User: The target is an F-box associated domain-containing protein from Caenorhabditis remanei.
Target sequence: MEIDCKSVVLRKNLIWDMKWNVFLQKWIAMETNQNLEYLELDHRELNVFRHRVLYGIPHEVVDEGVKRVLKIRSDATQEIRGGIDIKRIDGKTATFFEYRTTRIQFLAMSVH
Starting minibinder: DEDELYDLVDELADKIKKKDKSGKFKGLLLAYDEKGYYLFYVDKNGTPYQIAAAVTAEEIIKKIKKLL

Reply: Every structure here is computed, and every effect comes from comparing predicted interfaces rather than from measurement.

User: The first design makes the edit L29E in binder strand 1, where L29 touches target M1, I3, V8 and L10. Would it bind less well than the starting design?

Reply: Yes, less well, the prediction says. No reliable binding pose emerges, probably because a charged carboxylate suits this hydrophobic patch poorly.

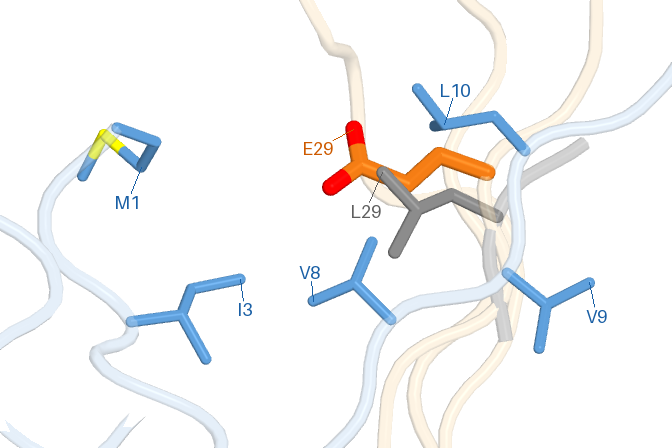
L29E near target M1, I3, V8 and L10, with the old side chain gray, the new one orange and target residues blue. Dashes in these pictures mark polar contacts in a single prediction; the text goes by what most predictions agree on, which may be fewer bonds.

User: A31, on the same strand, rests against target C5. What's the likely effect of A31V?

Reply: Likely a large loss in binding. The model cannot place this binder with confidence, and there may be too little room for a branched side chain.

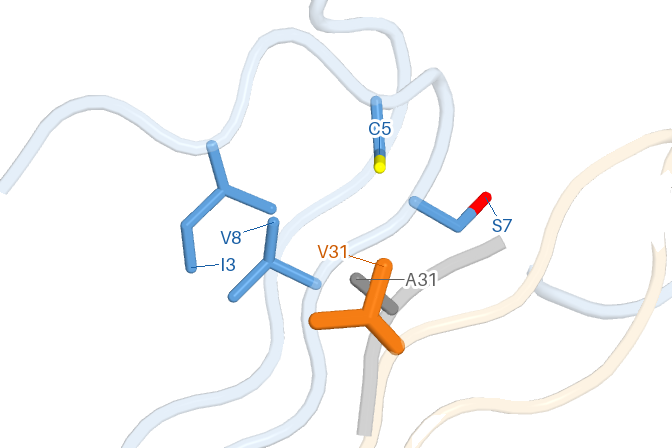
A31V with target I3, C5, S7 and V8.

User: P48, in binder strand 3, contacts target I3. True or false: P48V would cost some binding.

Reply: False; predicted binding is retained. V48 keeps I3 and also reaches target M1, so either nonpolar residue seems adequate. The starting design remains the running best.

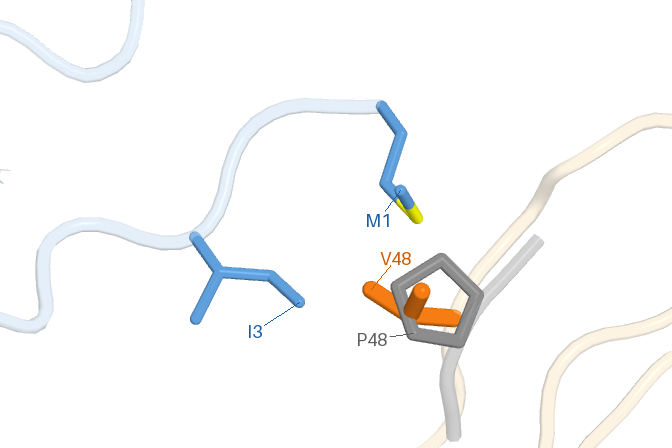
P48V with target M1 and I3.

User: E2, in binder helix 1, hydrogen-bonds to target S74, and L28, in strand 1, pairs its backbone with target R11. State whether E2D with L28R is favourable or unfavourable.

Reply: Unfavourable in the prediction, with no dependable pose. The shorter aspartate might miss S74, or the arginine might repel target R11, but the two effects cannot be separated.

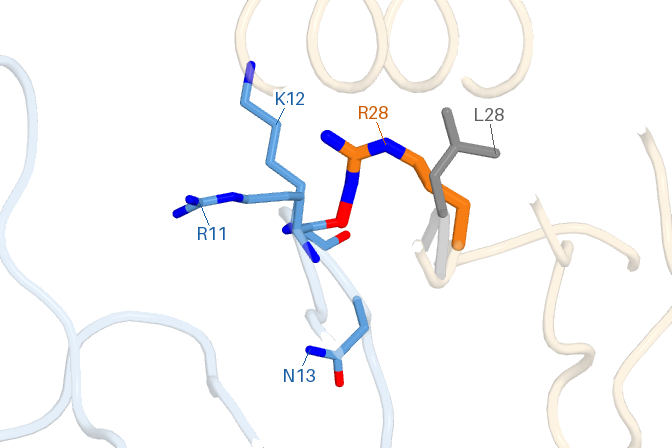
L28R with target R11, K12 and N13.

User: Next, L28Y comes with Y32P. The binder's Y32 pairs its backbone with target K6 and S7 and hydrogen-bonds to target D75. Would this design bind less well than the running best?

Reply: Yes, it is predicted to bind far less well, and its placement is uncertain. Proline lacks the backbone NH used in strand pairing, a plausible cause, though L28Y may contribute.

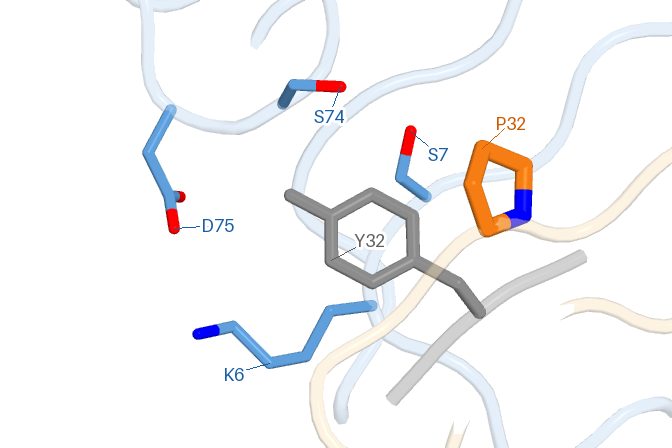
Y32P with target K6, S7, S74 and D75.

User: A13, in binder helix 1, lies against target R11 and K12. What's the likely effect of A13S?

Reply: Likely a loss in binding, with no trustworthy pose to inspect. The hydroxyl may be unwelcome in a snug spot against the nonpolar stems of those side chains, and serine also favours helices less.

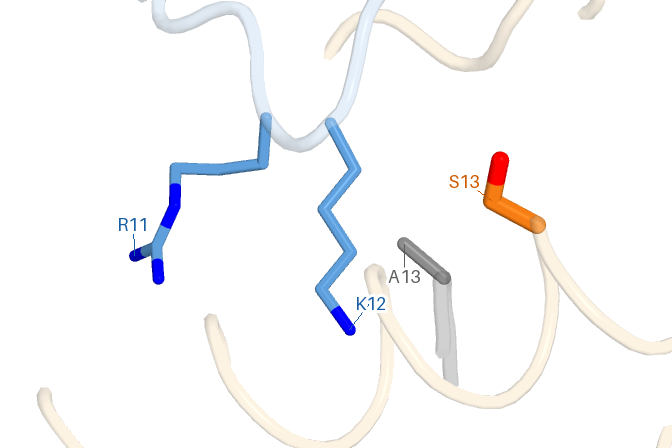
A13S with target R11 and K12.

User: G46, in binder strand 3, only grazes target M1. True or false: G46T would cost some binding.

Reply: False; it gains a great deal of predicted binding. T46 meets target I15 and K19, while binder V42 and P48 now touch M1. Threonine probably fills space that glycine leaves empty, and it suits a strand. This design becomes the running best.

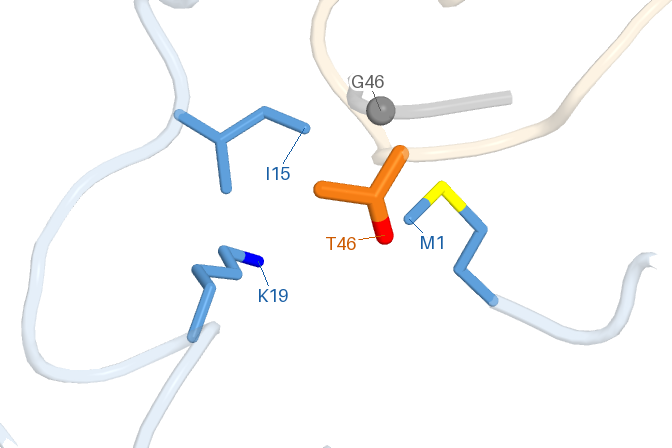
G46T with target M1, I15 and K19.

User: Y6, in binder helix 1, leans on target V9 and R73. State whether Y6E is favourable or unfavourable.

Reply: Neither; it looks neutral in the model. E6 forms salt bridges with target R11 and R73 but gives up V9, and binder Y32 loses its backbone bond to target K6. Gains and losses may cancel, and Y6 stays.

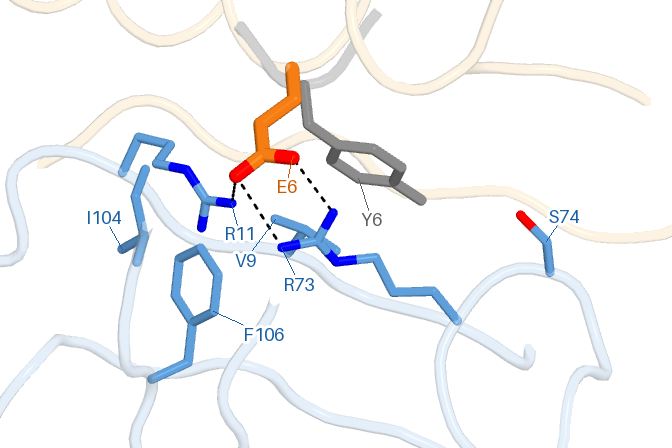
Y6E with target V9, R11, R73 and S74.

User: Y37, in binder strand 2, has no consistent contact with the target. Would the Y37R design bind less well than the running best?

Reply: Yes, far less well, by prediction. R37 makes no lasting contact either; binder D10 picks up target K12, and binder A13 loses target R11. These shifts hardly explain the drop, though the tyrosine may support the binder's own fold.

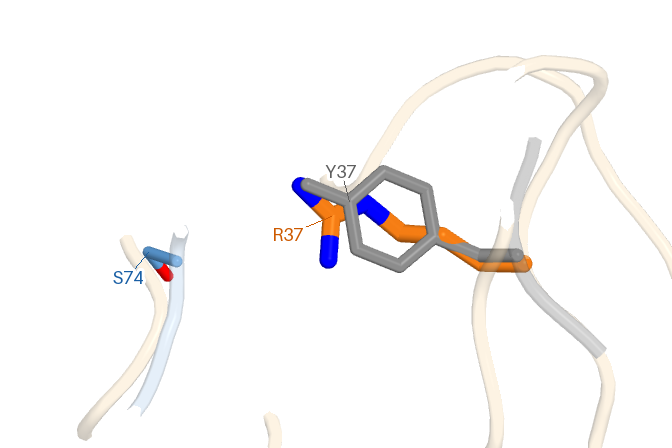
Y37R with target S74.

User: In binder strand 1, L30 pairs its backbone with target V9, and Y32 engages target K6, S7 and D75. What's the likely effect of L30F with Y32W?

Reply: Likely a gain in binding. Both keep their backbone bonds, and W32 lies against S7 and V9 while dropping the D75 bond. Binder A31 adds target V8, and binder D33 adds target K6. Larger rings may seat the strand better, though this design cannot apportion the credit. Both edits join the running best.

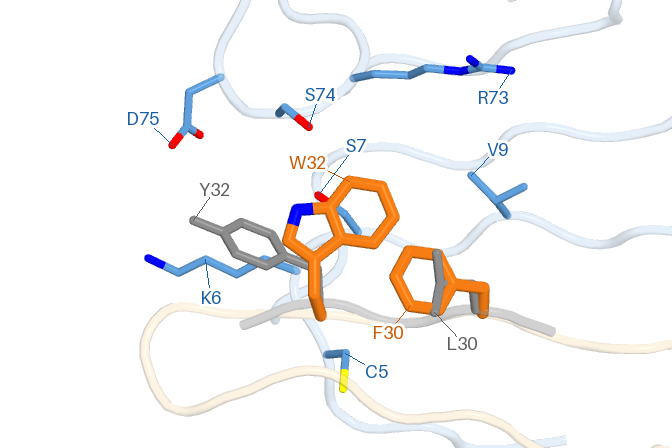
L30F and Y32W with target K6, S7, V9 and D75.

User: Binder A13 adjoins target R11 and K12, and binder L29 sits among target M1, I3, V8 and L10. True or false: A13V with L29K would cost some binding.

Reply: True, much of the predicted binding is lost, and no convincing pose appears. Lysine puts a charge in the hydrophobic patch, as glutamate does, and valine may crowd position 13. Either could be responsible.

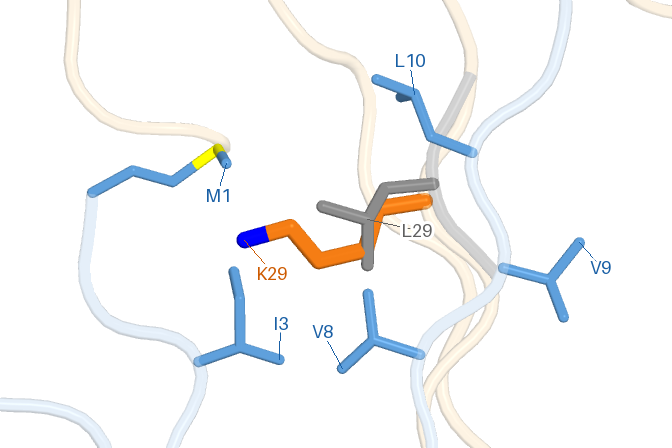
L29K, laid onto the earlier design's pose, with target M1, I3, V8 and L10.

User: The binder's F30 shares a backbone bond with target V9. State whether F30L, which restores leucine but keeps W32, is favourable or unfavourable.

Reply: Unfavourable, as modelled. The backbone bond survives, but binder A13 loses target R11, and binder D14 and F25 lose packing against target K12. Phenylalanine therefore seems to help in this background, perhaps indirectly by positioning the binder's helix.

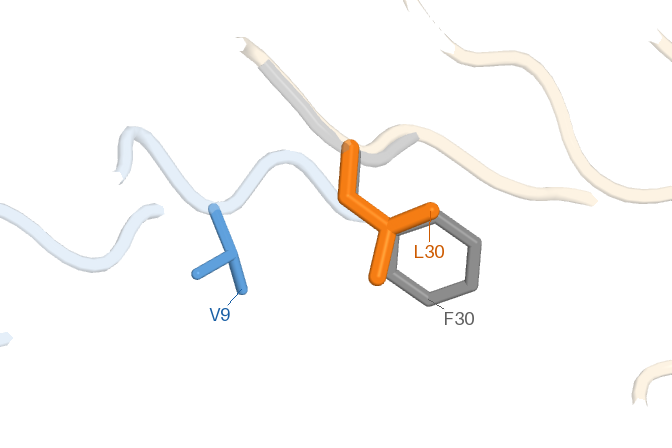
F30L with target V9.

User: Now A13E, at the binder alanine beside target R11 and K12. Would this design bind less well than the running best?

Reply: Yes, the predicted loss is large, and the pose is unresolved despite the positive charges nearby. Taken with serine and valine, this suggests a tight site that tolerates neither bulk nor polarity.

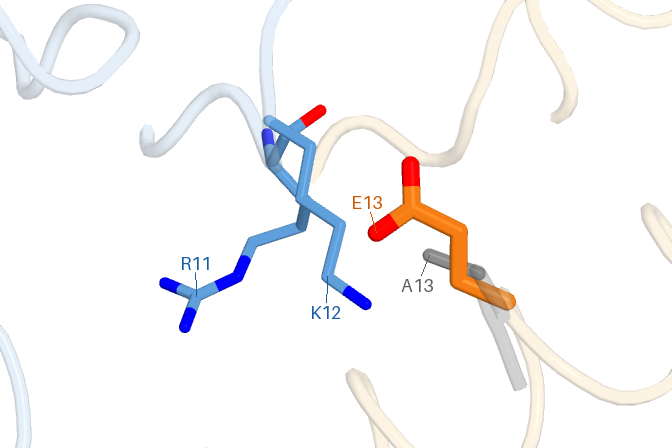
A13E with target R11 and K12.

User: K26, in binder strand 1, touches target L14 and bonds to its backbone. What's the likely effect of K26G?

Reply: Likely a gain in binding. G26 keeps the backbone bond, and binder K44 takes over against L14. Binder K17 moves from L14 to target K12 and binder D33 gains target C5, while binder D10 and A31 lose target R11 and V8, respectively. Removing the lysine may ease crowding or repulsion near a positive stretch of the target. This is the new running best.

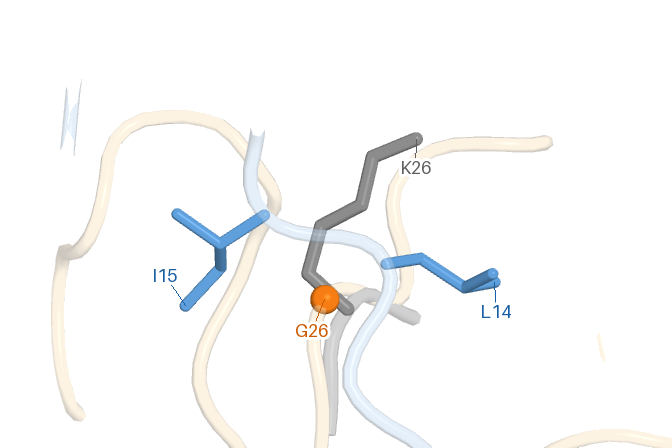
K26G with target L14 and I15.

User: K17, in binder helix 1, now contacts target K12, and F30 still pairs with target V9. True or false: K17Y with F30L would cost some binding.

Reply: False; computed binding is about the same. Y17 rests on target L14, L30 keeps the backbone bond, and binder D33 loses target C5. Tyrosine may offset the cost of F30L, or F30 may matter less alongside G26. Neither edit is kept.

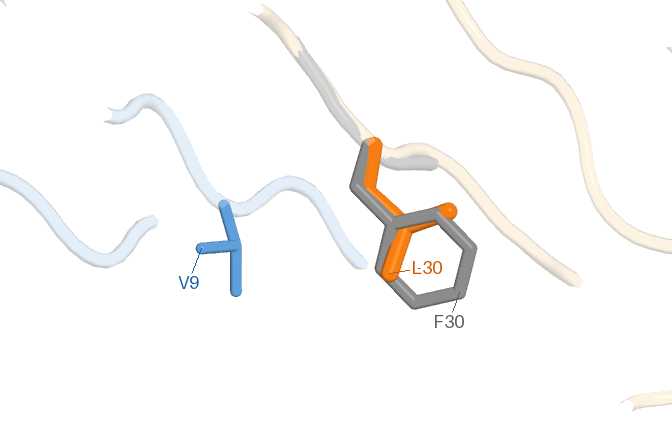
F30L with target V9.

User: N45, in a binder loop, just brushes target K19. State whether N45D is favourable or unfavourable.

Reply: Neither; the prediction looks neutral. D45 stays at the fringe of K19, apparently too loosely for its charge to help, and binder K17 regains target L14. N45 stays.

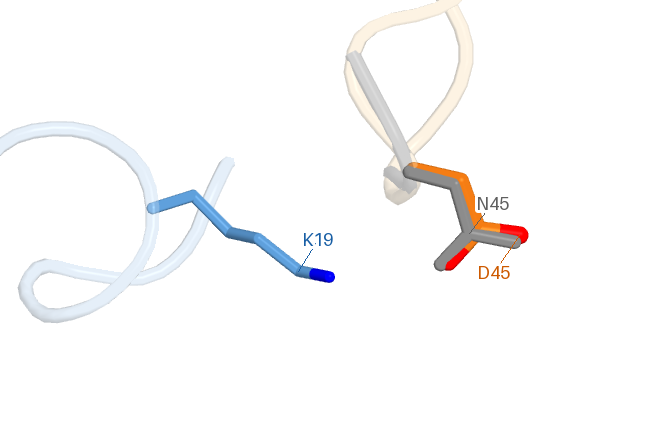
N45D with target K19.

User: D7, in binder helix 1, forms a salt bridge with target R103. Would the D7W design bind less well than the running best?

Reply: No, about as well, according to the model. W7 finds no stable partner, but binder D10 bridges to target K12 and binder K17 touches target L14. The R103 bridge seems dispensable or easily offset. The edit is not carried forward.

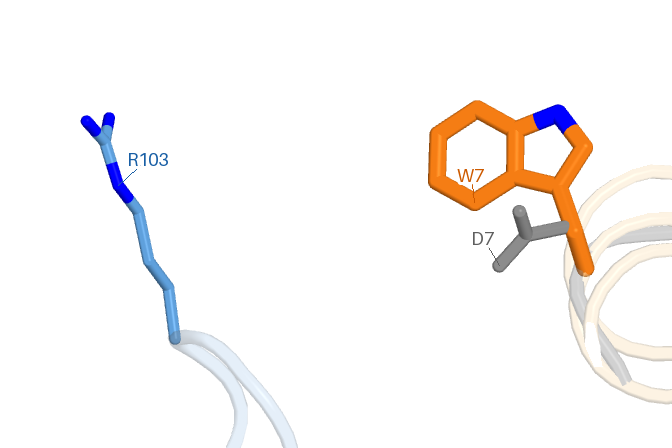
D7W with target R103.

User: Which design is best overall, and what does this target want from a binder?

Reply: The best carries K26G, L30F, Y32W and G46T. It has a confidently modelled interface and is predicted to bind far better than the start.
Final sequence: DEDELYDLVDELADKIKKKDKSGKFGGLLFAWDEKGYYLFYVDKNTTPYQIAAAVTAEEIIKKIKKLL

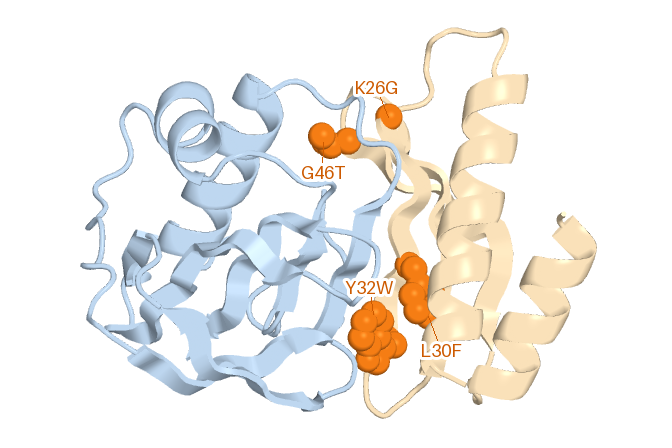
The final complex, with the target pale blue, the binder pale orange and side chains that differ from the start as orange spheres.

The predictions favour a binder strand that pairs through positions 26, 28, 30 and 32 with the backbone of target L14, R11, V9, S7 and K6. Along it, they favour glycine at 26, the F30 and W32 combination, leucine at 29 against target M1, I3, V8 and L10, and alanine at 31 against target C5. Elsewhere on the binder, they favour alanine at 13 beside target R11 and K12, tyrosine at 37 and, as the largest gain, threonine at 46 against target M1, I15 and K19.

Binder positions 6, 7, 45 and 48 accept the substitutions tried, and added salt bridges bring no clear predicted benefit. The predictions argue against charge at 29, bulk or polarity at 13, branching at 31, arginine at 37 and, less certainly, proline within the pairing strand.